Editing a nanobody against a bacterial N-acetyltransferase domain

The surface this nanobody covers is a patch of aromatic side chains on the target's β-strands, bordered by loops and a short helical stretch carrying charged and polar groups. The target is a bacterial N-acetyltransferase domain-containing protein, possibly just one domain of it. Every structure here is computed, and every effect on binding is a prediction rather than a measurement.

Target sequence: MEIKEFSACNLESLRKLYLDSRRDSFPWLKADSFRIEDFDRDSQGERIWLSEVLGNVVGFISIWEPDNFIHHLYVATEYQGQGVGSMLLNGAKMKYGNLSLKCMVQNQKALNFYSSQGFEIVSQVDDELGGYYYMSFSAQT

Starting nanobody: QVQLVESGGGLVQAGGSLRLSCAASGSDFSDYSMGWYRQAPGKQRELVAAISSVGRAIYADSVKGRFTLSRDNAKNTVYLQMNSLKPEDTAVYYCNVGIFYDYWGQGTQVTVSS

Numbering runs sequentially along each chain, with no antibody scheme. The target's strands supply W64, F69, H71, K102, Y132 and Y134, and its loops supply Q44, P66 and D67. The binder meets them with its three CDR loops and part of its framework. Each mutant is made from the running best, initially the starting design, and compared with it. Edits are always to the binder.

1. S33N, in CDR1, underperforms badly in silico. The serine hydrogen-bonds to target W64 and D67, and its backbone also bonds to D67. With asparagine, the binder has no reliable modelled placement. The amide can form hydrogen bonds too, but it is bulkier and reaches farther, so the site may depend on the short reach of a hydroxyl.

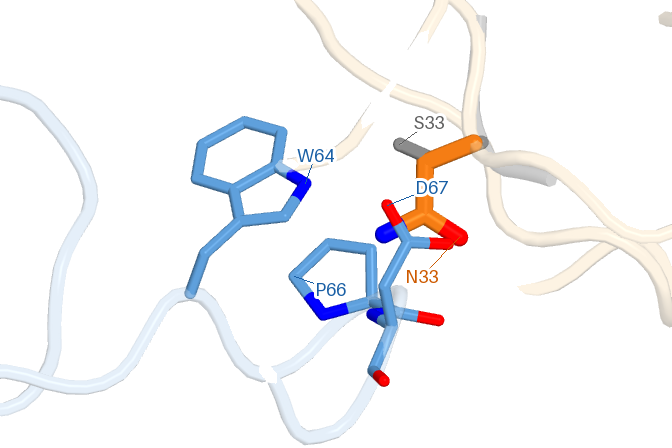
S33N, with the mutant laid onto the earlier design's pose near target W64, P66 and D67, showing the old side chain in gray, the new one in orange and target residues in blue. In every panel, a dashed line is a polar contact in that particular model; the text goes by what most predictions agree on, which may be fewer bonds.

2. I99T, in CDR3, brings a large predicted loss. The isoleucine rests against target W64, F69 and H71, whereas the threonine mutant cannot be placed with confidence. Threonine keeps the branched shape but is smaller and carries a hydroxyl, which probably makes it a poor partner for this cluster of rings.

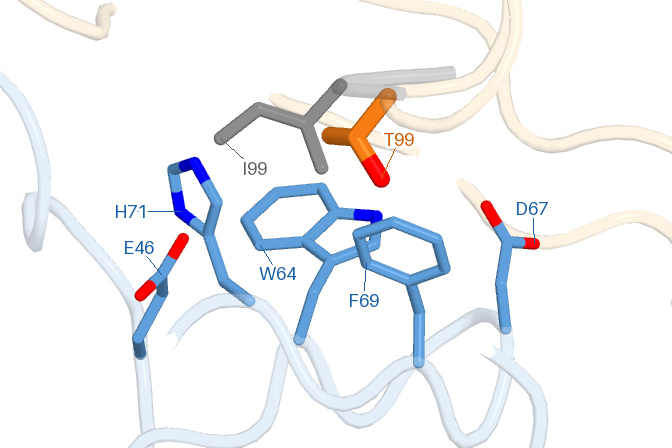
I99T beside target E46, W64, D67, F69 and H71.

3. D31H in CDR1, together with G98R in CDR3, ranks far lower. Both original residues only graze target D67, and the mutant yields no dependable pose. Arginine might seem a natural partner for that aspartate, but it adds a long side chain where there was none. Crowding is plausible, though the two edits cannot be separated.

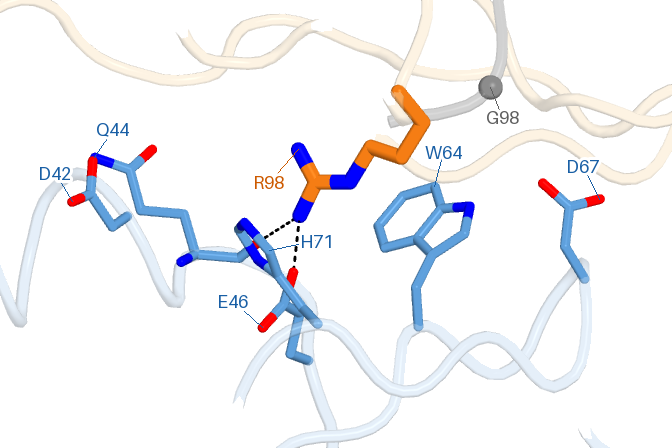
G98R with target D42, Q44, E46, W64, D67 and H71.

4. With I58V, in CDR2, predicted binding is sharply reduced. The isoleucine leans on target W64, and with valine the binding arrangement becomes uncertain. Only one carbon is removed, which suggests that the full length of isoleucine is needed to cover the tryptophan.

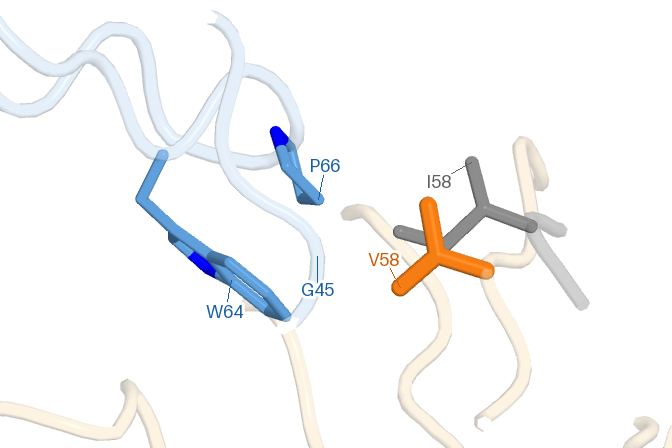
I58V near target G45, W64 and P66.

5. The CDR3 pair I99P and F100M outperforms the starting design in silico. Proline keeps the isoleucine's contacts with target W64 and F69, gives up H71, and gains a backbone hydrogen bond to K102, a bond previously made from position 100. The old phenylalanine lay against target D67, F69, K102 and Y134. Methionine retains F69 and Y134, and its backbone bonds to Y132. A rigid proline followed by a flexible nonpolar side chain may seat the loop better, although neither edit can be credited alone. Both are carried forward in the new running best.

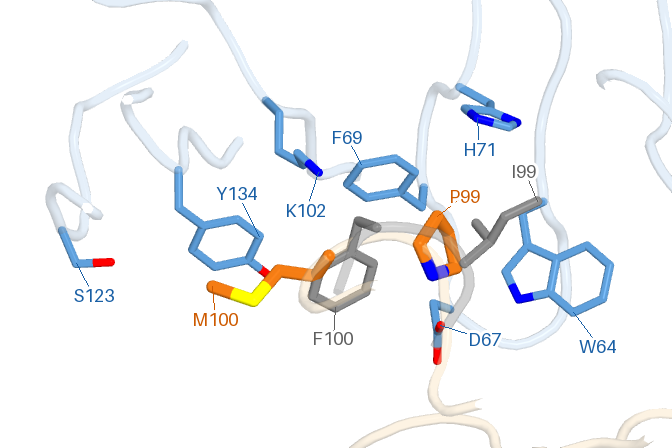
I99P and F100M among target W64, D67, F69, H71, K102, S123 and Y134.

6. Combining D31A and S33P in CDR1 gives a large predicted loss. Binder D31 only brushes target D67, while S33 hydrogen-bonds to both W64 and D67. The mutant has no trustworthy pose. Proline has neither a hydroxyl nor a backbone NH to donate, so position 33 is the likelier cause, though D31A may contribute.

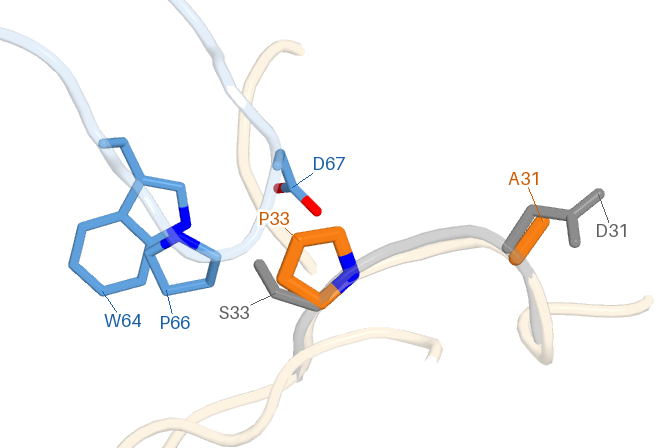
S33P and D31A, with the mutant laid onto the earlier design's pose near target W64, P66 and D67.

7. S53K, in CDR2, leaves predicted binding essentially unchanged. Neither serine nor lysine makes lasting contact with the target, so the added length and charge appear to have nothing to act on. The running best keeps its serine.

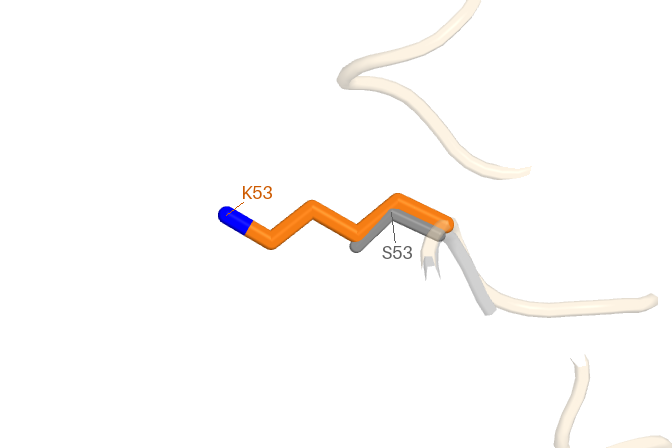
S53K, with no target residue close enough to be drawn.

8. The mutant carrying G98S and P99R in CDR3 ranks much lower. Serine, like glycine, only skims target D67. Arginine still touches target W64 and F69, and adds a salt bridge to E46 and a hydrogen bond to the Q44 backbone. However, the proline's backbone bond to K102 disappears and the pose shifts. Binder R45 loses its backbone bond to target Q44, and binder I58 loses a contact with target P66. The new salt bridge seems not to repay the disturbance elsewhere.

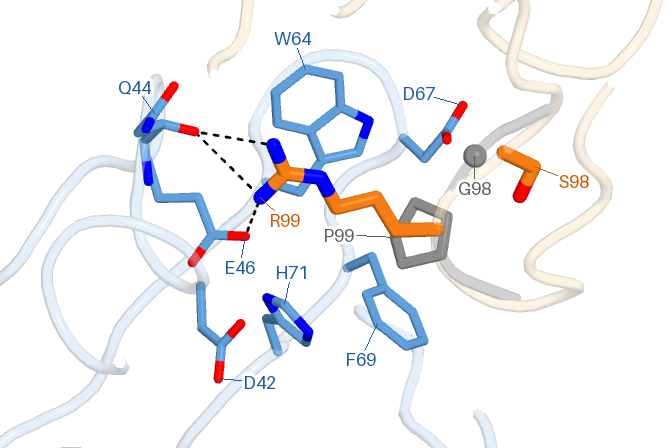
P99R and G98S with target D42, Q44, E46, W64, D67, F69 and H71.

9. G98L, in CDR3, underperforms by a wide margin in silico. Glycine makes only glancing contact with target D67, yet leucine leaves the binder without a convincing placement. This edit stands alone, so the position itself matters. Glycine may be needed because space is tight, or because it permits backbone angles that other residues resist.

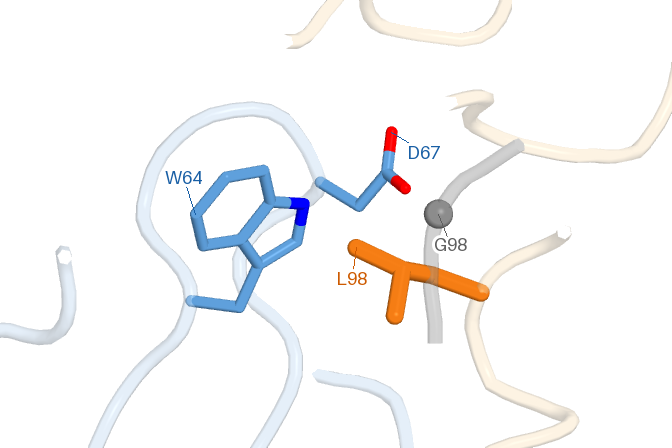
G98L beside target W64 and D67.

10. P99V, in CDR3, gives a predicted loss. Valine makes the same contacts as proline, lying against target W64 and F69 with a backbone hydrogen bond to K102, so the contacts do not explain the result. One possibility is that proline's ring helps hold the loop in shape.

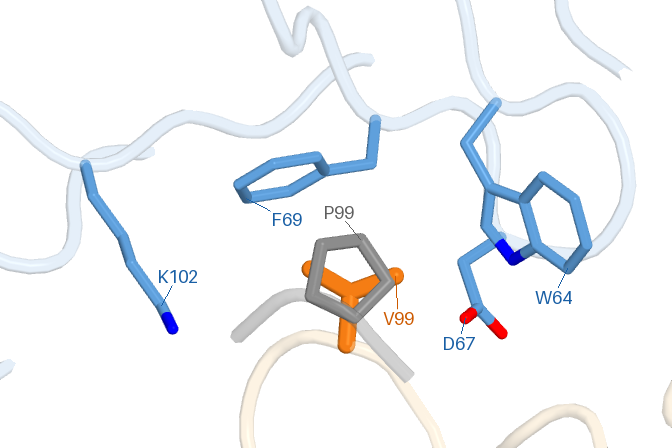
P99V with target W64, D67, F69 and K102.

11. With Y32F, in CDR1, predicted binding is improved. The tyrosine hardly reaches target D67, whereas the phenylalanine settles against target Y134. Removing the hydroxyl may let the ring take up a nonpolar contact without having to satisfy a polar group. In this model, binder P99 also touches target H71, and M100 lies against Y132 and adds a backbone bond to K102. Y32F joins I99P and F100M in the running best.

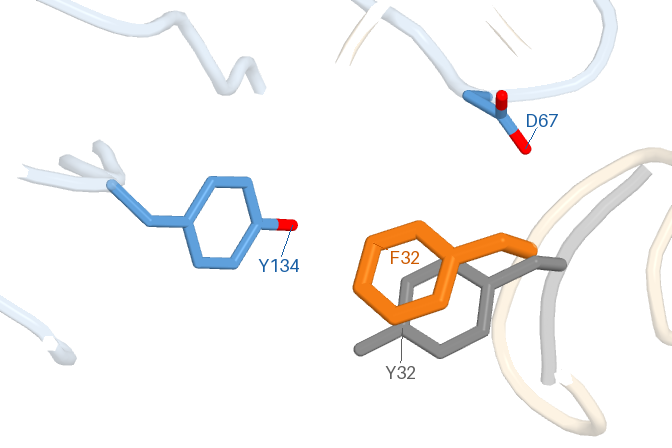
Y32F near target D67 and Y134.

12. A50S in CDR2, paired with G98N in CDR3, ranks far below the running best. Serine touches target W64 as alanine did, and asparagine, like glycine, just brushes W64 and D67. The visible change is next door, where binder P99 loses its backbone bond to target K102. Replacing the glycine may distort CDR3, and a hydroxyl may suit the tryptophan less well than a plain methyl, but the effects are not separated.

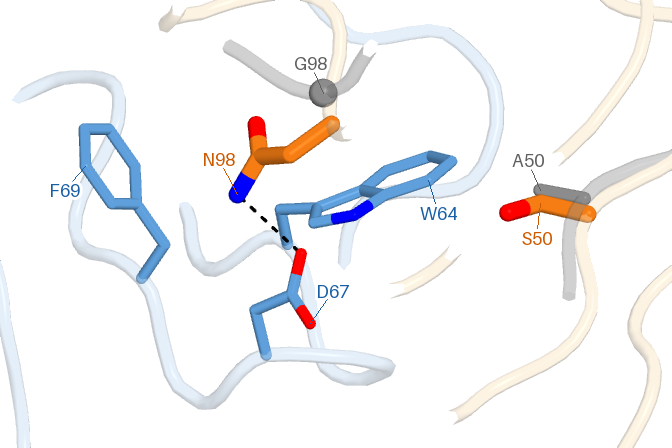
G98N and A50S with target W64, D67 and F69.

13. S33L in CDR1 and P99S in CDR3 together produce a steep predicted loss. Binder S33 hydrogen-bonds to target W64 and D67, while P99 nestles against W64, F69 and H71 and bonds to K102 through its backbone. No reliable pose emerges for the mutant. It puts a nonpolar side chain at a hydrogen-bonding site and a polar one among the rings, and either mismatch could be enough.

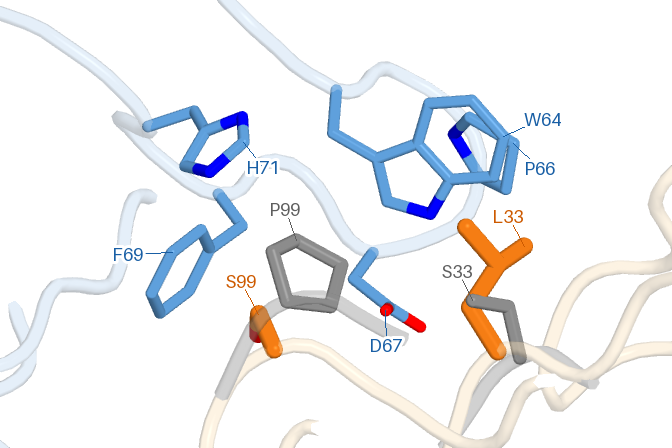
P99S and S33L, with the mutant laid onto the earlier design's pose near target W64, P66, D67, F69 and H71.

14. M100F with Y101L, both in CDR3, underperforms in silico. Methionine lay against target F69, Y132 and Y134. Phenylalanine instead meets W64, F69 and H71, keeping the backbone bond to K102 but losing the one to Y132. Leucine contacts target Y134, where the old tyrosine only grazed V125 and Y132, and binder S33 gains a contact with target P66. Meanwhile, binder P99 loses F69, H71 and its bond to K102. The phenylalanine appears to take over the proline's place, though Y101L may share responsibility.

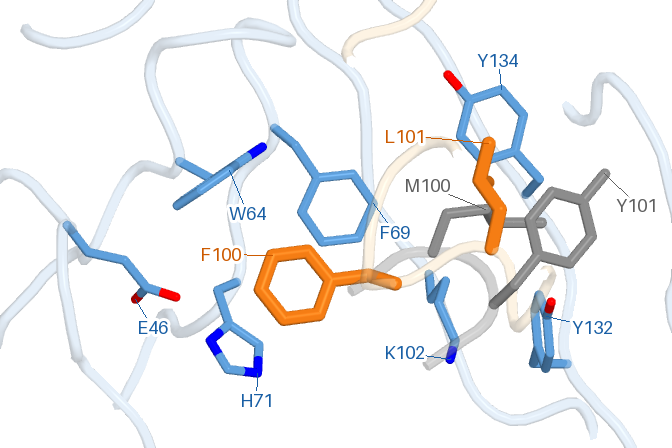
M100F and Y101L among target E46, W64, F69, H71, K102, Y132 and Y134.

15. Predicted binding is greatly reduced by D31H in CDR1 plus M100W in CDR3. Histidine remains as marginal to target D67 as aspartate was. Tryptophan lies against target W64, D67 and F69 and keeps the backbone bond to K102, but gives up methionine's contacts with Y132 and Y134. Binder P99 again loses F69, H71 and its K102 bond. The resemblance to mutant 14 suggests that a ring at position 100 competes with the proline, although neither mutant isolates that edit.

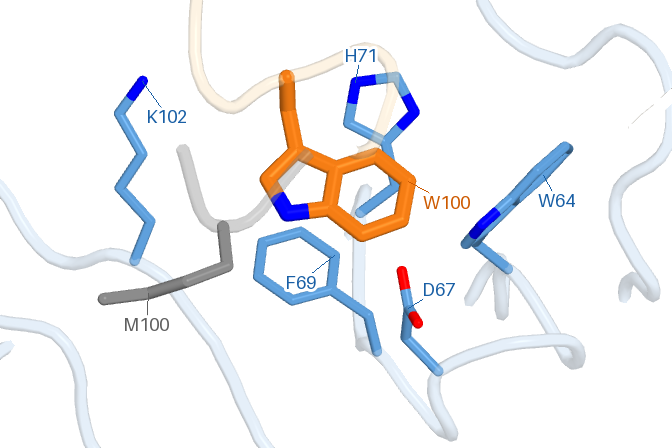
M100W, with the old binder laid onto the new pose beside target W64, D67, F69, H71 and K102.

16. P99D and Y101R, in CDR3, make a mutant that ranks much lower. Aspartate retains contact with target W64 and F69 but not H71, and its backbone bonds to D67 instead of K102. Its negative charge now sits close to that of D67. Arginine forms a salt bridge with target E46, replacing tyrosine's faint contacts with V125 and Y132, while binder M100 loses F69. Charge repulsion and poorer packing plausibly outweigh the salt bridge.

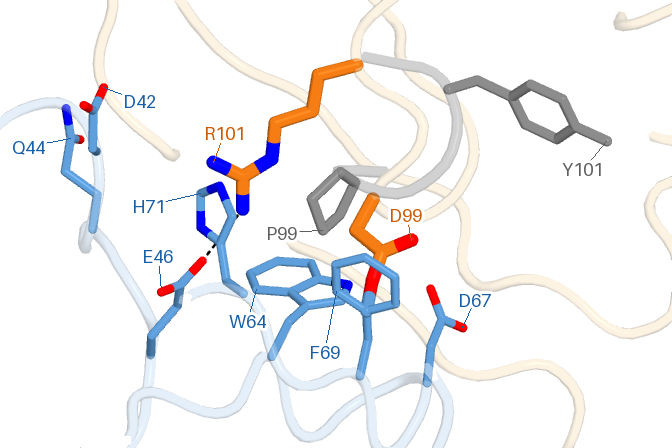
P99D and Y101R with target D42, Q44, E46, W64, D67, F69 and H71.

17. G98W with P99G, in CDR3, shows a large predicted loss. The original glycine lightly touches target W64 and D67, and the proline sits against W64, F69 and H71 with its backbone bonded to K102. The mutant cannot be positioned reliably. It adds bulk at position 98 while removing both packing surface and rigidity at 99, and both changes probably hurt.

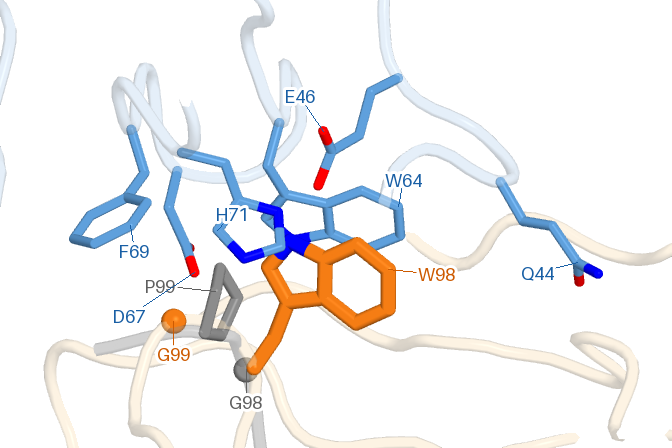
P99G and G98W near target Q44, E46, W64, D67, F69 and H71.

The overall best is mutant 11, which carries Y32F, I99P and F100M. It ranks far higher than the starting design, and its interface is predicted with confidence.

Final nanobody: QVQLVESGGGLVQAGGSLRLSCAASGSDFSDFSMGWYRQAPGKQRELVAAISSVGRAIYADSVKGRFTLSRDNAKNTVYLQMNSLKPEDTAVYYCNVGPMYDYWGQGTQVTVSS

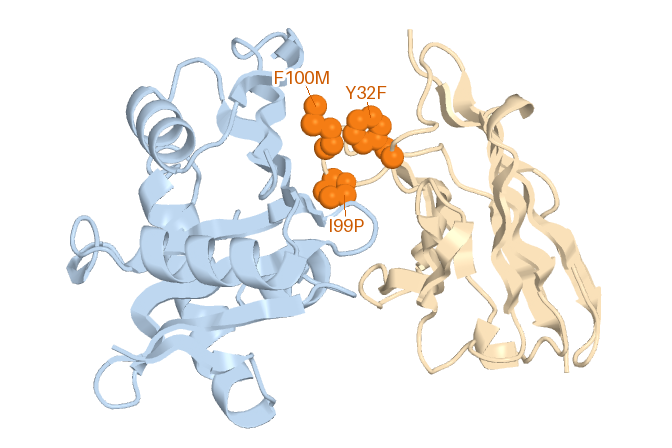
The whole final complex, with the target in pale blue, the binder in pale orange and the side chains that differ from the start as orange spheres.

What the predictions favor against this target is close nonpolar cover for its aromatic patch. Binder L47, A50, I58 and P99 gather around target W64, and position 58 does much better with isoleucine than with valine. In CDR3, the preferred run is glycine at 98, proline at 99 and a flexible methionine at 100. The proline meets target W64, F69 and H71, the methionine meets F69, Y132 and Y134, and their backbones bond to K102 and, from the methionine, Y132. A phenylalanine at binder position 32 adds cover for target Y134.

The favored polar contacts are short ones. Binder S33 supplies a small hydroxyl for target W64 and D67, while the framework's R45 and L47 make backbone hydrogen bonds to target Q44. These framework residues were never varied, so their importance is inferred from the model alone. Position 53, away from the interface, tolerates lysine.

The predictions argue against replacing S33 or G98, shortening I58, putting a polar or charged residue at 99, or following P99 with an aromatic ring, though several of these warnings rest on paired edits. Both mutants that form a salt bridge to target E46 rank far lower, so that bridge is not worth pursuing at the expense of the existing packing and backbone hydrogen bonds.